# Side-chain substitutions in a minibinder against a MerR family regulator

The target is a MerR family transcriptional regulator from Bacillales.

Target sequence: MNKTLNIREMSELTGLTAHTLRYYEKAGLLAPVSRDGQGYRSYTERDVEWVRFLRLLRDMDMPIQEMKRYSDLRSAGDSTVTERRLMLEEHQERVRRQLERLKEDMEKVEDKIRLYKQMEERVEAGHAE

Starting binder sequence: MSAEEFVQRVMRDLGEEPVPSQIRRALRETRRYARETGRENSPVLRQLIRLLEALLRKMEAQN

Here is the predicted structure of the unmutated complex.
């Protein structure tokens, strides 16, 4: 039938701690989570897929506030699909630029170190007094 | 502080002529920041760590 998961199973499947799962619910990233007959949180397979996607957004350094905006747009339905795509593309490009800038900055540091090692060798080889 | 702002600060503090102790400090600070902010999987922070580690290895291999 329709399988449901407790918070422990949800944590295992999504790689998020129970604490983070509760925080995601409190922050509005999940719709209010259903409760079973014992009052415990009960997650569906759709919840698993959605939380896995939220995990991906967080892994890409998306701020919680942007993740909430994305979640709100998703809840509004298919009319927001283009806006959601544009949000993802913009964030992906931001991360790409950050990675490229970091790579370039590190190359400059490496070049400087190489230059100084060459200078040290010349000074030692050319030492007279 | 955003991950971008953190990375910019680290690179600024490291400067153009880092010594191994500064690189080791930057590594510790970056790992702490990633842990404290829940960003251990951040592609930007992971790349910074990889590049700092590679830089440290190059400096130590010359000895």
């Amino acid at each position: 039938m329709n399988k449901t998961l407790n918070i422990r199973e949800m944590s295992e499947l999504t790689g998020l701690t129970a604490h983070t799962l509760r925080y995601y619910e409190k922050a509005g990233l999940l719709a209010p989570v259903s409760r079973d007959g014992q009052g415990y949180r009960s997650y569906t397979e759709r919840d698993v897929e959605w939380v896995r996607f939220l995990r991906l957004l967080r892994d890409m350094d998306m701020p919680i506030q942007e993740m909430k905006r994305y979640s709100d747009l998703r809840s509004a339905g298919d009319s927001t699909v283009t806006e959601r795509r544009l949000m993802l593309e913009e964030h992906q490009e931001r991360v790409r630029r950050q990675l490229e800038r970091l790579k370039e900055d590190m190359e400059k540091v490496e070049d400087k170190i190489r230059l100084y090692k060459q200078m040290e060798e010349r000074v030692e080889a050319g030492h007279a007094e | 502080m955003s991950a971008e702002e953190f990375v910019q600060r680290v690179m600024r503090d490291l400067g153009e002529e880092p010594v191994p102790s500064q690189i080791r400090r930057a590594l510790r600070e970056t790992r702490r920041y990633a842990r404290e902010t829940g960003r251990e999987n951040s592609p930007v922070l992971r790349q910074l760590i990889r590049l700092l580690e590679a830089l440290l290895r190059k400096m130590e291999a010359q000895n």

All structures and binding effects described here were predicted by computer, not measured in a laboratory.

## 1. Asn41→Phe and Pro43→Ala

Asn41→Phe with Pro43→Ala versus the starting design: predicted weaker. The binder's loop residue Asn41 had hydrogen-bonded to target Asp59, while Pro43, in helix 3, lay against target Met60. The variant could not be placed reliably. Phenylalanine's ring cannot replace that hydrogen bond and alanine offers less surface, so either may have contributed.

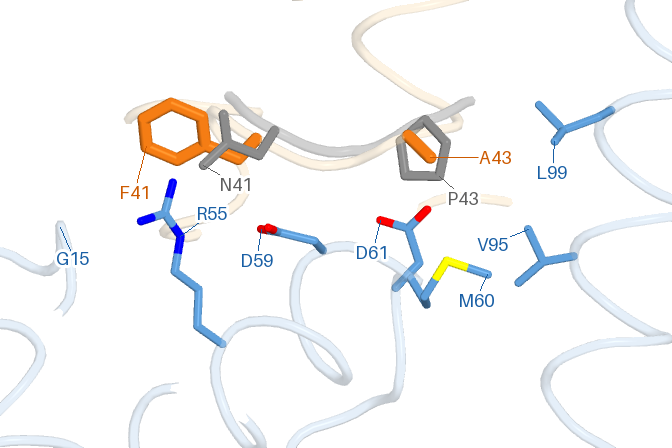
Asn41→Phe and Pro43→Ala near target Asp59 and Met60, with old side chains gray, new ones orange and target residues blue. Each close-up shows one of several predicted models, with close polar atoms joined by dashes; only those that persist from model to model count as bonds in the text.

## 2. Leu48→Val

Bottom line on Leu48→Val: poorer predicted binding. Leu48, in helix 3, had rested on target Leu102, and no dependable binding arrangement emerged with valine. Being shorter and less suited to helices, it may have supported that hydrophobic contact less well.

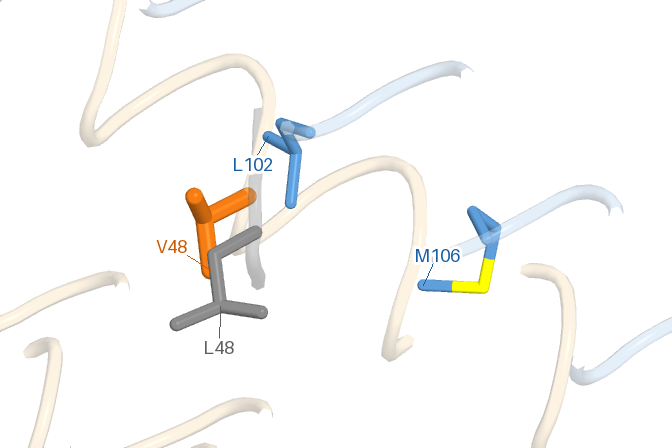
Leu48→Val near target Leu102 and Met106.

## 3. Glu4→Arg

In the Glu4→Arg variant, the binder's modelled hold on the target was weaker. Glu4, in helix 1, had made a hydrogen bond to target Gln98 and a salt bridge to target Arg101. The new complex was uncertain, but reversing the charge plausibly turned attraction into repulsion.

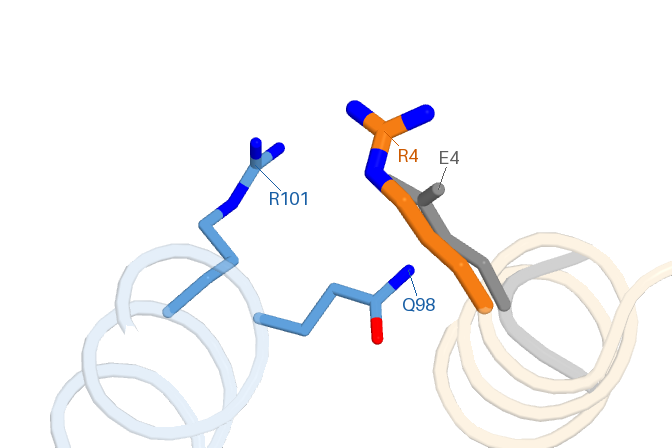
Glu4→Arg near target Gln98 and Arg101.

## 4. Asn41→Arg and Leu51→Ser

Asn41→Arg with Leu51→Ser versus the starting design: predicted much stronger. Arg41 replaced the hydrogen bond to target Asp59 with a salt bridge. In helix 3, Leu51 had touched target Leu102 and Met106, whereas the smaller serine reached only Met106. The charge pairing is an appealing explanation, though neither substitution was tested alone. Both were carried forward.

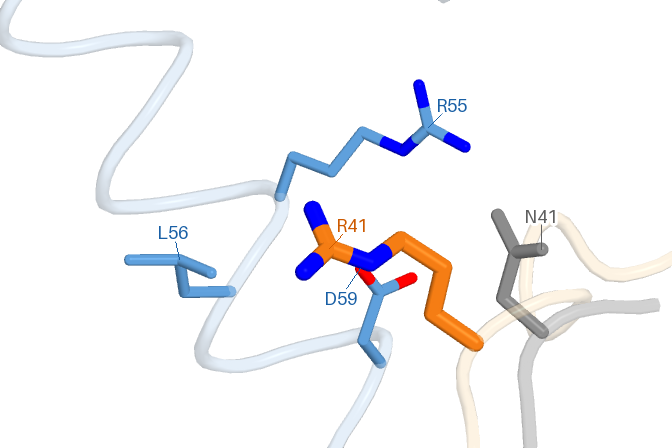
Asn41→Arg near target Arg55 and Asp59.

## 5. Met11→Trp and Arg39→Gln

Bottom line on Met11→Trp with Arg39→Gln: far poorer predicted binding than the best design so far. Met11, in helix 1, had nestled against target Leu102, Asp105 and Met106, and loop residue Arg39 sat near the like-charged target Arg58. The variant's placement was unresolved. Tryptophan's bulk may have outweighed any relief from removing that charge.

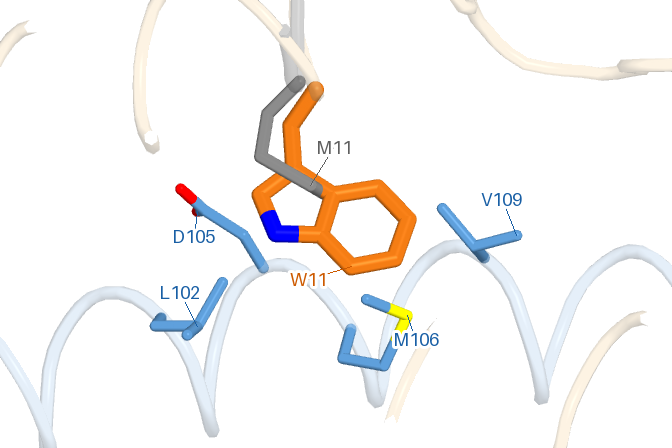
Met11→Trp, overlaid on the earlier design's pose, near target Leu102, Asp105 and Met106.

## 6. Pro43→Ile

In the Pro43→Ile variant, the binder's predicted hold was stronger. Proline had contacted target Met60 and Val95. Isoleucine contacted Met60 and Leu99 and formed a backbone-to-backbone hydrogen bond with target Asp59. Proline lacks an amide hydrogen, so replacing it probably enabled that bond. Although binder Glu4 lost its hydrogen bond to target Gln98, Ile43 was kept.

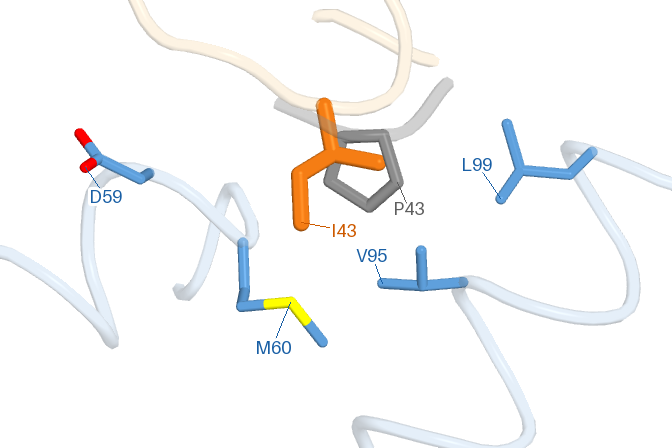
Pro43→Ile near target Asp59, Met60, Val95 and Leu99.

## 7. Gln47→Leu

Gln47→Leu versus the best design so far: predicted much weaker. Gln47, in helix 3, had spanned target Leu99 and Leu102, but leucine touched only Leu102. Binder Leu52 also left target Met106, while binder Lys58 gained a backbone hydrogen bond with target Lys117. Fit seemed to matter more than hydrophobicity, though these shifts hardly explain so large a drop.

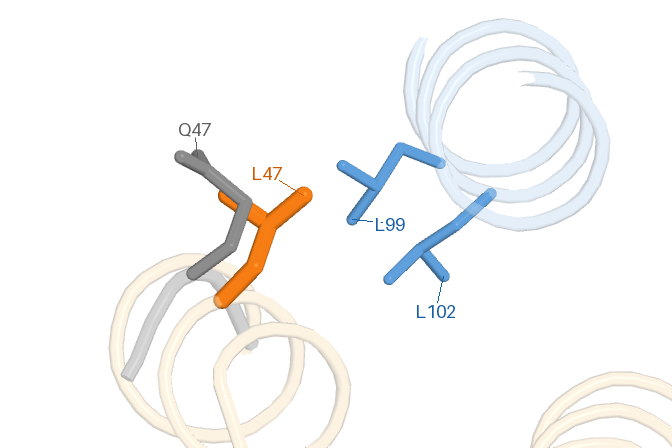
Gln47→Leu near target Leu99 and Leu102.

## 8. Ile43→Val

Bottom line on Ile43→Val: predicted binding was essentially unaffected. Valine preserved the backbone bond to target Asp59 and the contacts with Met60 and Leu99, suggesting that isoleucine's extra carbon mattered little. Ile43 stayed.

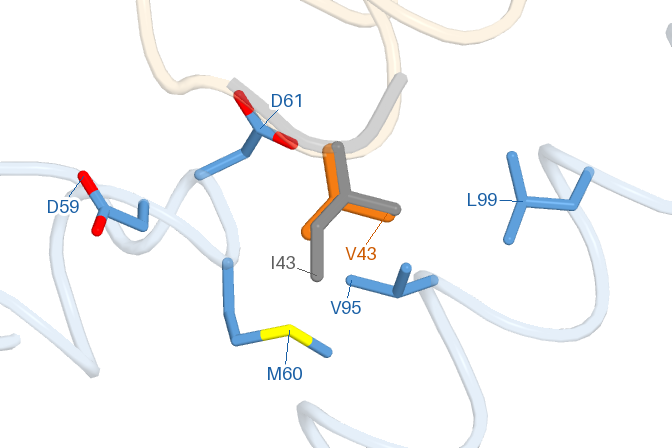
Ile43→Val near target Asp59, Met60 and Leu99.

## 9. Glu16→Gln

In the Glu16→Gln variant, the computed hold on the target was about the same. Glu16, in helix 1, had formed a salt bridge with target Lys112, while neutral glutamine only grazed Lys112 and Val109. That charge pair apparently contributed little. Glu16 remained.

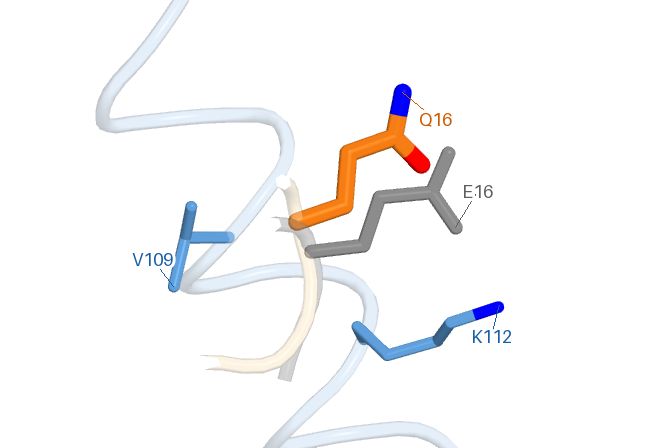
Glu16→Gln near target Val109 and Lys112.

## 10. Arg41→Pro and Leu52→Phe

Arg41→Pro with Leu52→Phe versus the best design so far: predicted much weaker. Arg41 had lain against target Asp59, close to the like-charged Arg55, and Leu52, in helix 3, against target Met106. No convincing complex was found. Proline may have distorted the loop as well as removing its charge, or phenylalanine may have crowded the helix.

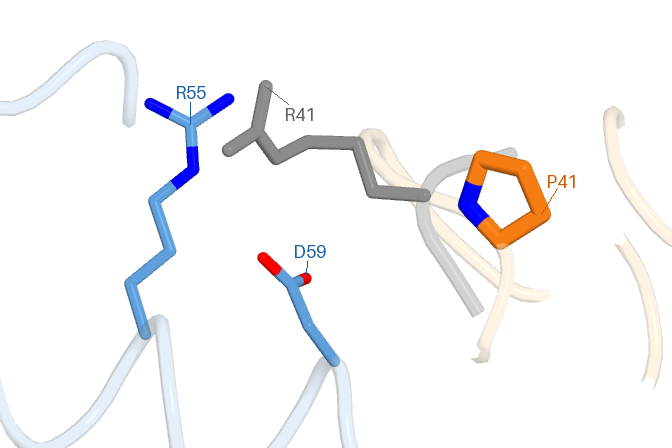
Arg41→Pro, overlaid on the earlier design's pose, near target Arg55 and Asp59.

## 11. Val7→Met and Leu55→Thr

Bottom line on Val7→Met with Leu55→Thr: poorer predicted binding. In helix 1, Val7 had only brushed target Leu102, whereas methionine settled against it and Gln98. In helix 3, Thr55 touched target Met106 but gave up leucine's contacts with Val109 and Ile113, and binder Leu52 lost its Met106 contact. The hydrophobic losses may have outweighed the gains.

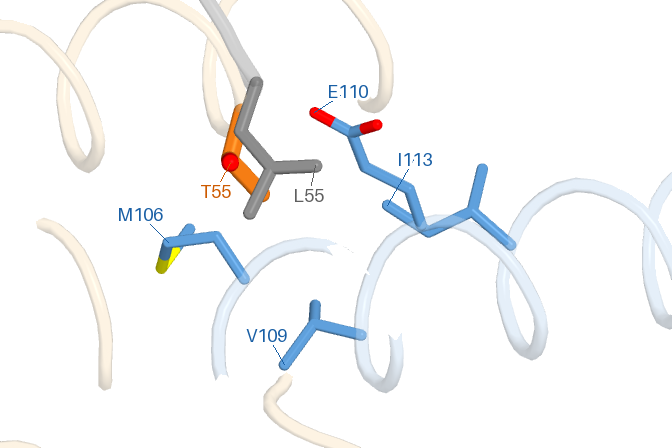
Leu55→Thr near target Met106, Val109 and Ile113.

## 12. Glu4→Lys and Gln8→Ala

In the variant with Glu4→Lys and Gln8→Ala, the modelled hold was much weaker. Lys4 still touched target Gln98, but Ala8, also in helix 1, lost glutamine's contact with target Arg101. A positive charge near Arg101 was a likely liability, as with Glu4→Arg, though the shortened side chain at position 8 may have shared the blame.

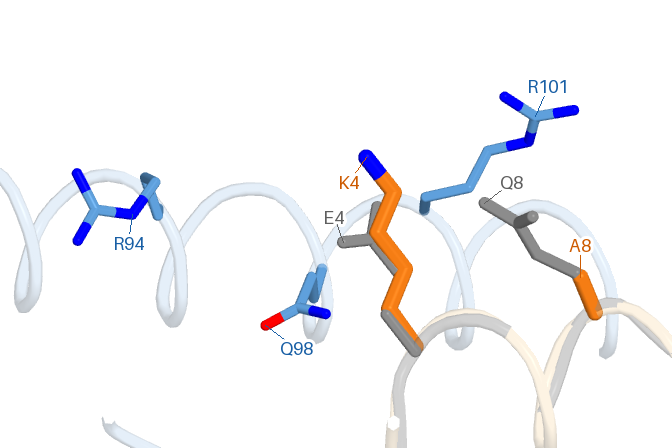
Glu4→Lys and Gln8→Ala near target Arg94, Gln98 and Arg101.

## 13. Leu48→Phe and Leu52→Ile

Leu48→Phe with Leu52→Ile versus the best design so far: predicted much weaker. Phe48 still met target Leu102, but Ile52 scarcely reached target Met106. Binder Met11 lost contact with Leu102, and binder Leu55 shifted from target Val109 to Met106. The new shapes probably disturbed the hydrophobic packing, even though binder Glu4 regained its polar bonds.

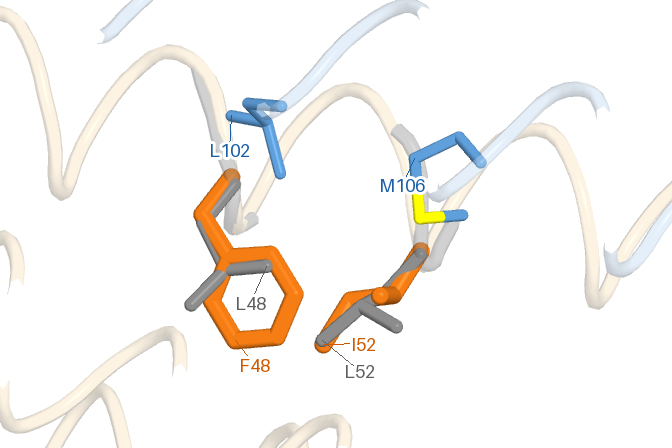
Leu48→Phe and Leu52→Ile near target Leu102 and Met106.

## 14. Gly15→Leu and Val44→Leu

Bottom line on Gly15→Leu with Val44→Leu: improved predicted binding. Gly15, in helix 1, had made only glancing contact with target Val109. Leucine filled in against target Lys108, Val109 and Lys112, with a backbone hydrogen bond to Lys112. Nearby, binder Leu14 reached Val109, while binder Glu17 let go of target Lys112 and Tyr116. In helix 3, Leu44 touched target Gln98 as valine had. The contacts pointed toward Leu15 without isolating its effect, and both substitutions were retained.

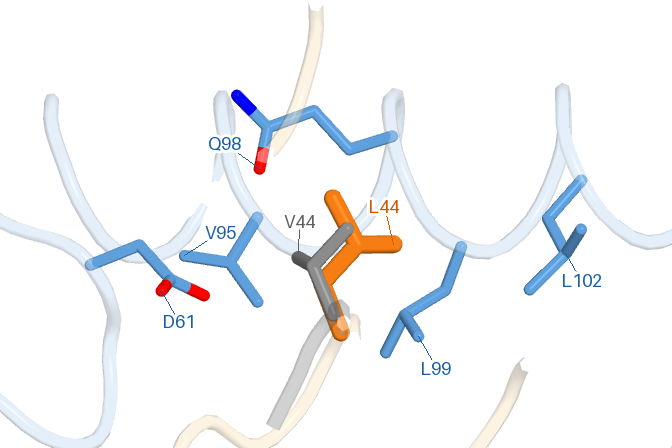
Val44→Leu near target Val95, Gln98 and Leu99.

## 15. Met11→Asp and Leu44→Phe

In the variant with Met11→Asp and Leu44→Phe, the predicted hold was much weaker. No trustworthy pose remained to show the fate of Leu44's contact with target Gln98. Aspartate would have put a charge where Met11 met hydrophobic target Leu102 and Met106, beside acidic Asp105. That was a plausible cause, though phenylalanine's bulk could also have hurt.

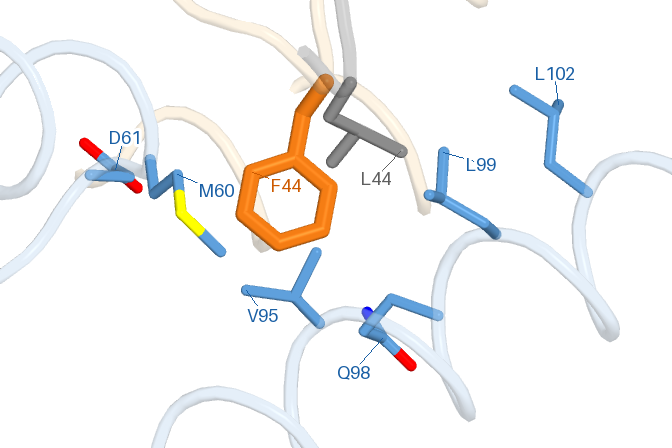
Leu44→Phe near target Gln98, Leu99 and Leu102.

## 16. Pro18→Ser and Gln47→Trp

Pro18→Ser with Gln47→Trp versus the best design so far: predicted weaker. Loop residue Pro18 had touched target Lys112 and Ile113, and serine kept only Ile113. Trp47 added target Lys103 to glutamine's partners, Leu99 and Leu102. However, binder Leu14, Leu15 and Leu55 lost contact with target Val109, Lys112 and Met106, respectively. Despite new contacts elsewhere, the binder may have sat less snugly.

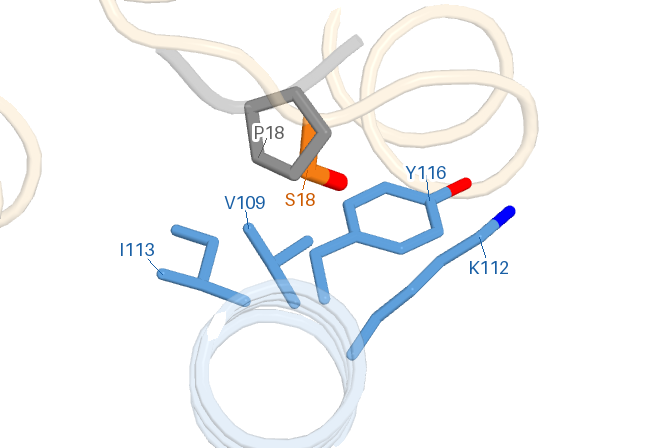
Pro18→Ser near target Lys112 and Ile113.

## 17. Ser51→Pro and Leu52→Met

Bottom line on Ser51→Pro with Leu52→Met: far poorer predicted binding. Ser51 had touched target Met106, while Leu52 by then had no lasting target contact. The variant's position on the target was unclear. Proline interrupts helical hydrogen bonding and probably disrupted helix 3, although Met52 was not tested separately.

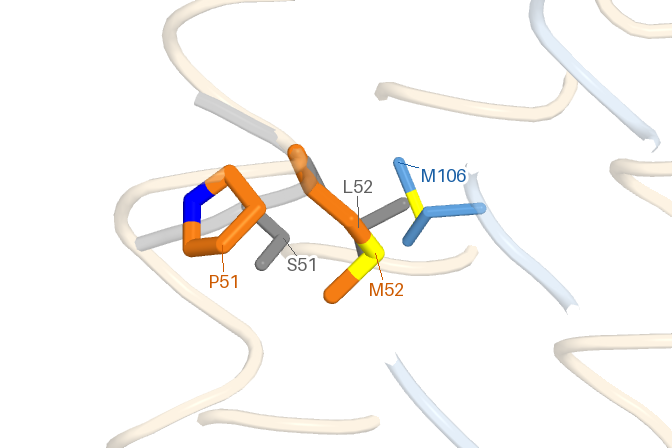
Ser51→Pro and Leu52→Met, overlaid on the earlier design's pose, near target Met106.

## What the predictions favor

Variant 14 was the best overall, combining Gly15→Leu, Asn41→Arg, Pro43→Ile, Val44→Leu and Leu51→Ser. It had a confidently modelled interface and was predicted to bind much more strongly than the starting design.

Final binder sequence: MSAEEFVQRVMRDLLEEPVPSQIRRALRETRRYARETGRERSILLRQLIRSLEALLRKMEAQN

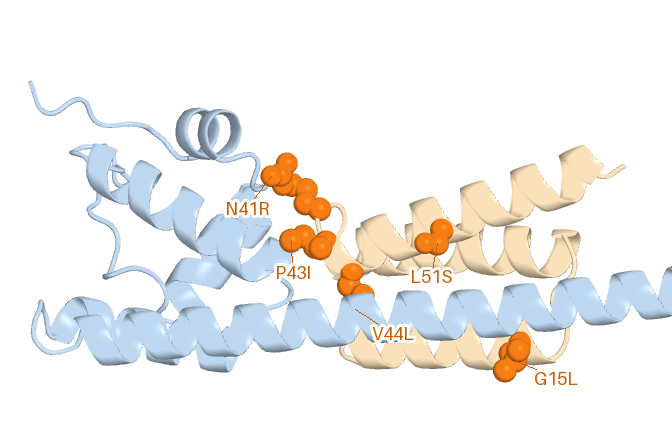
The final complex, with the target pale blue, the binder pale orange and side chains that differ from the start as orange spheres.

The predictions favor covering the target's hydrophobic stripe of Leu99, Leu102, Met106, Val109 and Ile113 with well-fitted, mostly aliphatic side chains. On the binder, these are Met11, Leu14 and Leu15 in helix 1, and Leu48, Leu55 and Met59 in helix 3. Position 47 favors glutamine over leucine, and a small serine is accommodated at 51.

Around target Asp59 and Met60, the models favor arginine at binder position 41 and isoleucine or valine at 43, whose backbone can hydrogen-bond to Asp59. Binder position 4 suits an acidic residue facing target Arg101, whereas the charge at 16 appears dispensable.

The predictions argue against a positive charge at binder position 4 and valine at 48. Less certainly, because the evidence comes from paired substitutions, they discourage aromatics at 11, 44, 47, 48 and 52, aspartate at 11, threonine at 55, and proline at 41 or 51.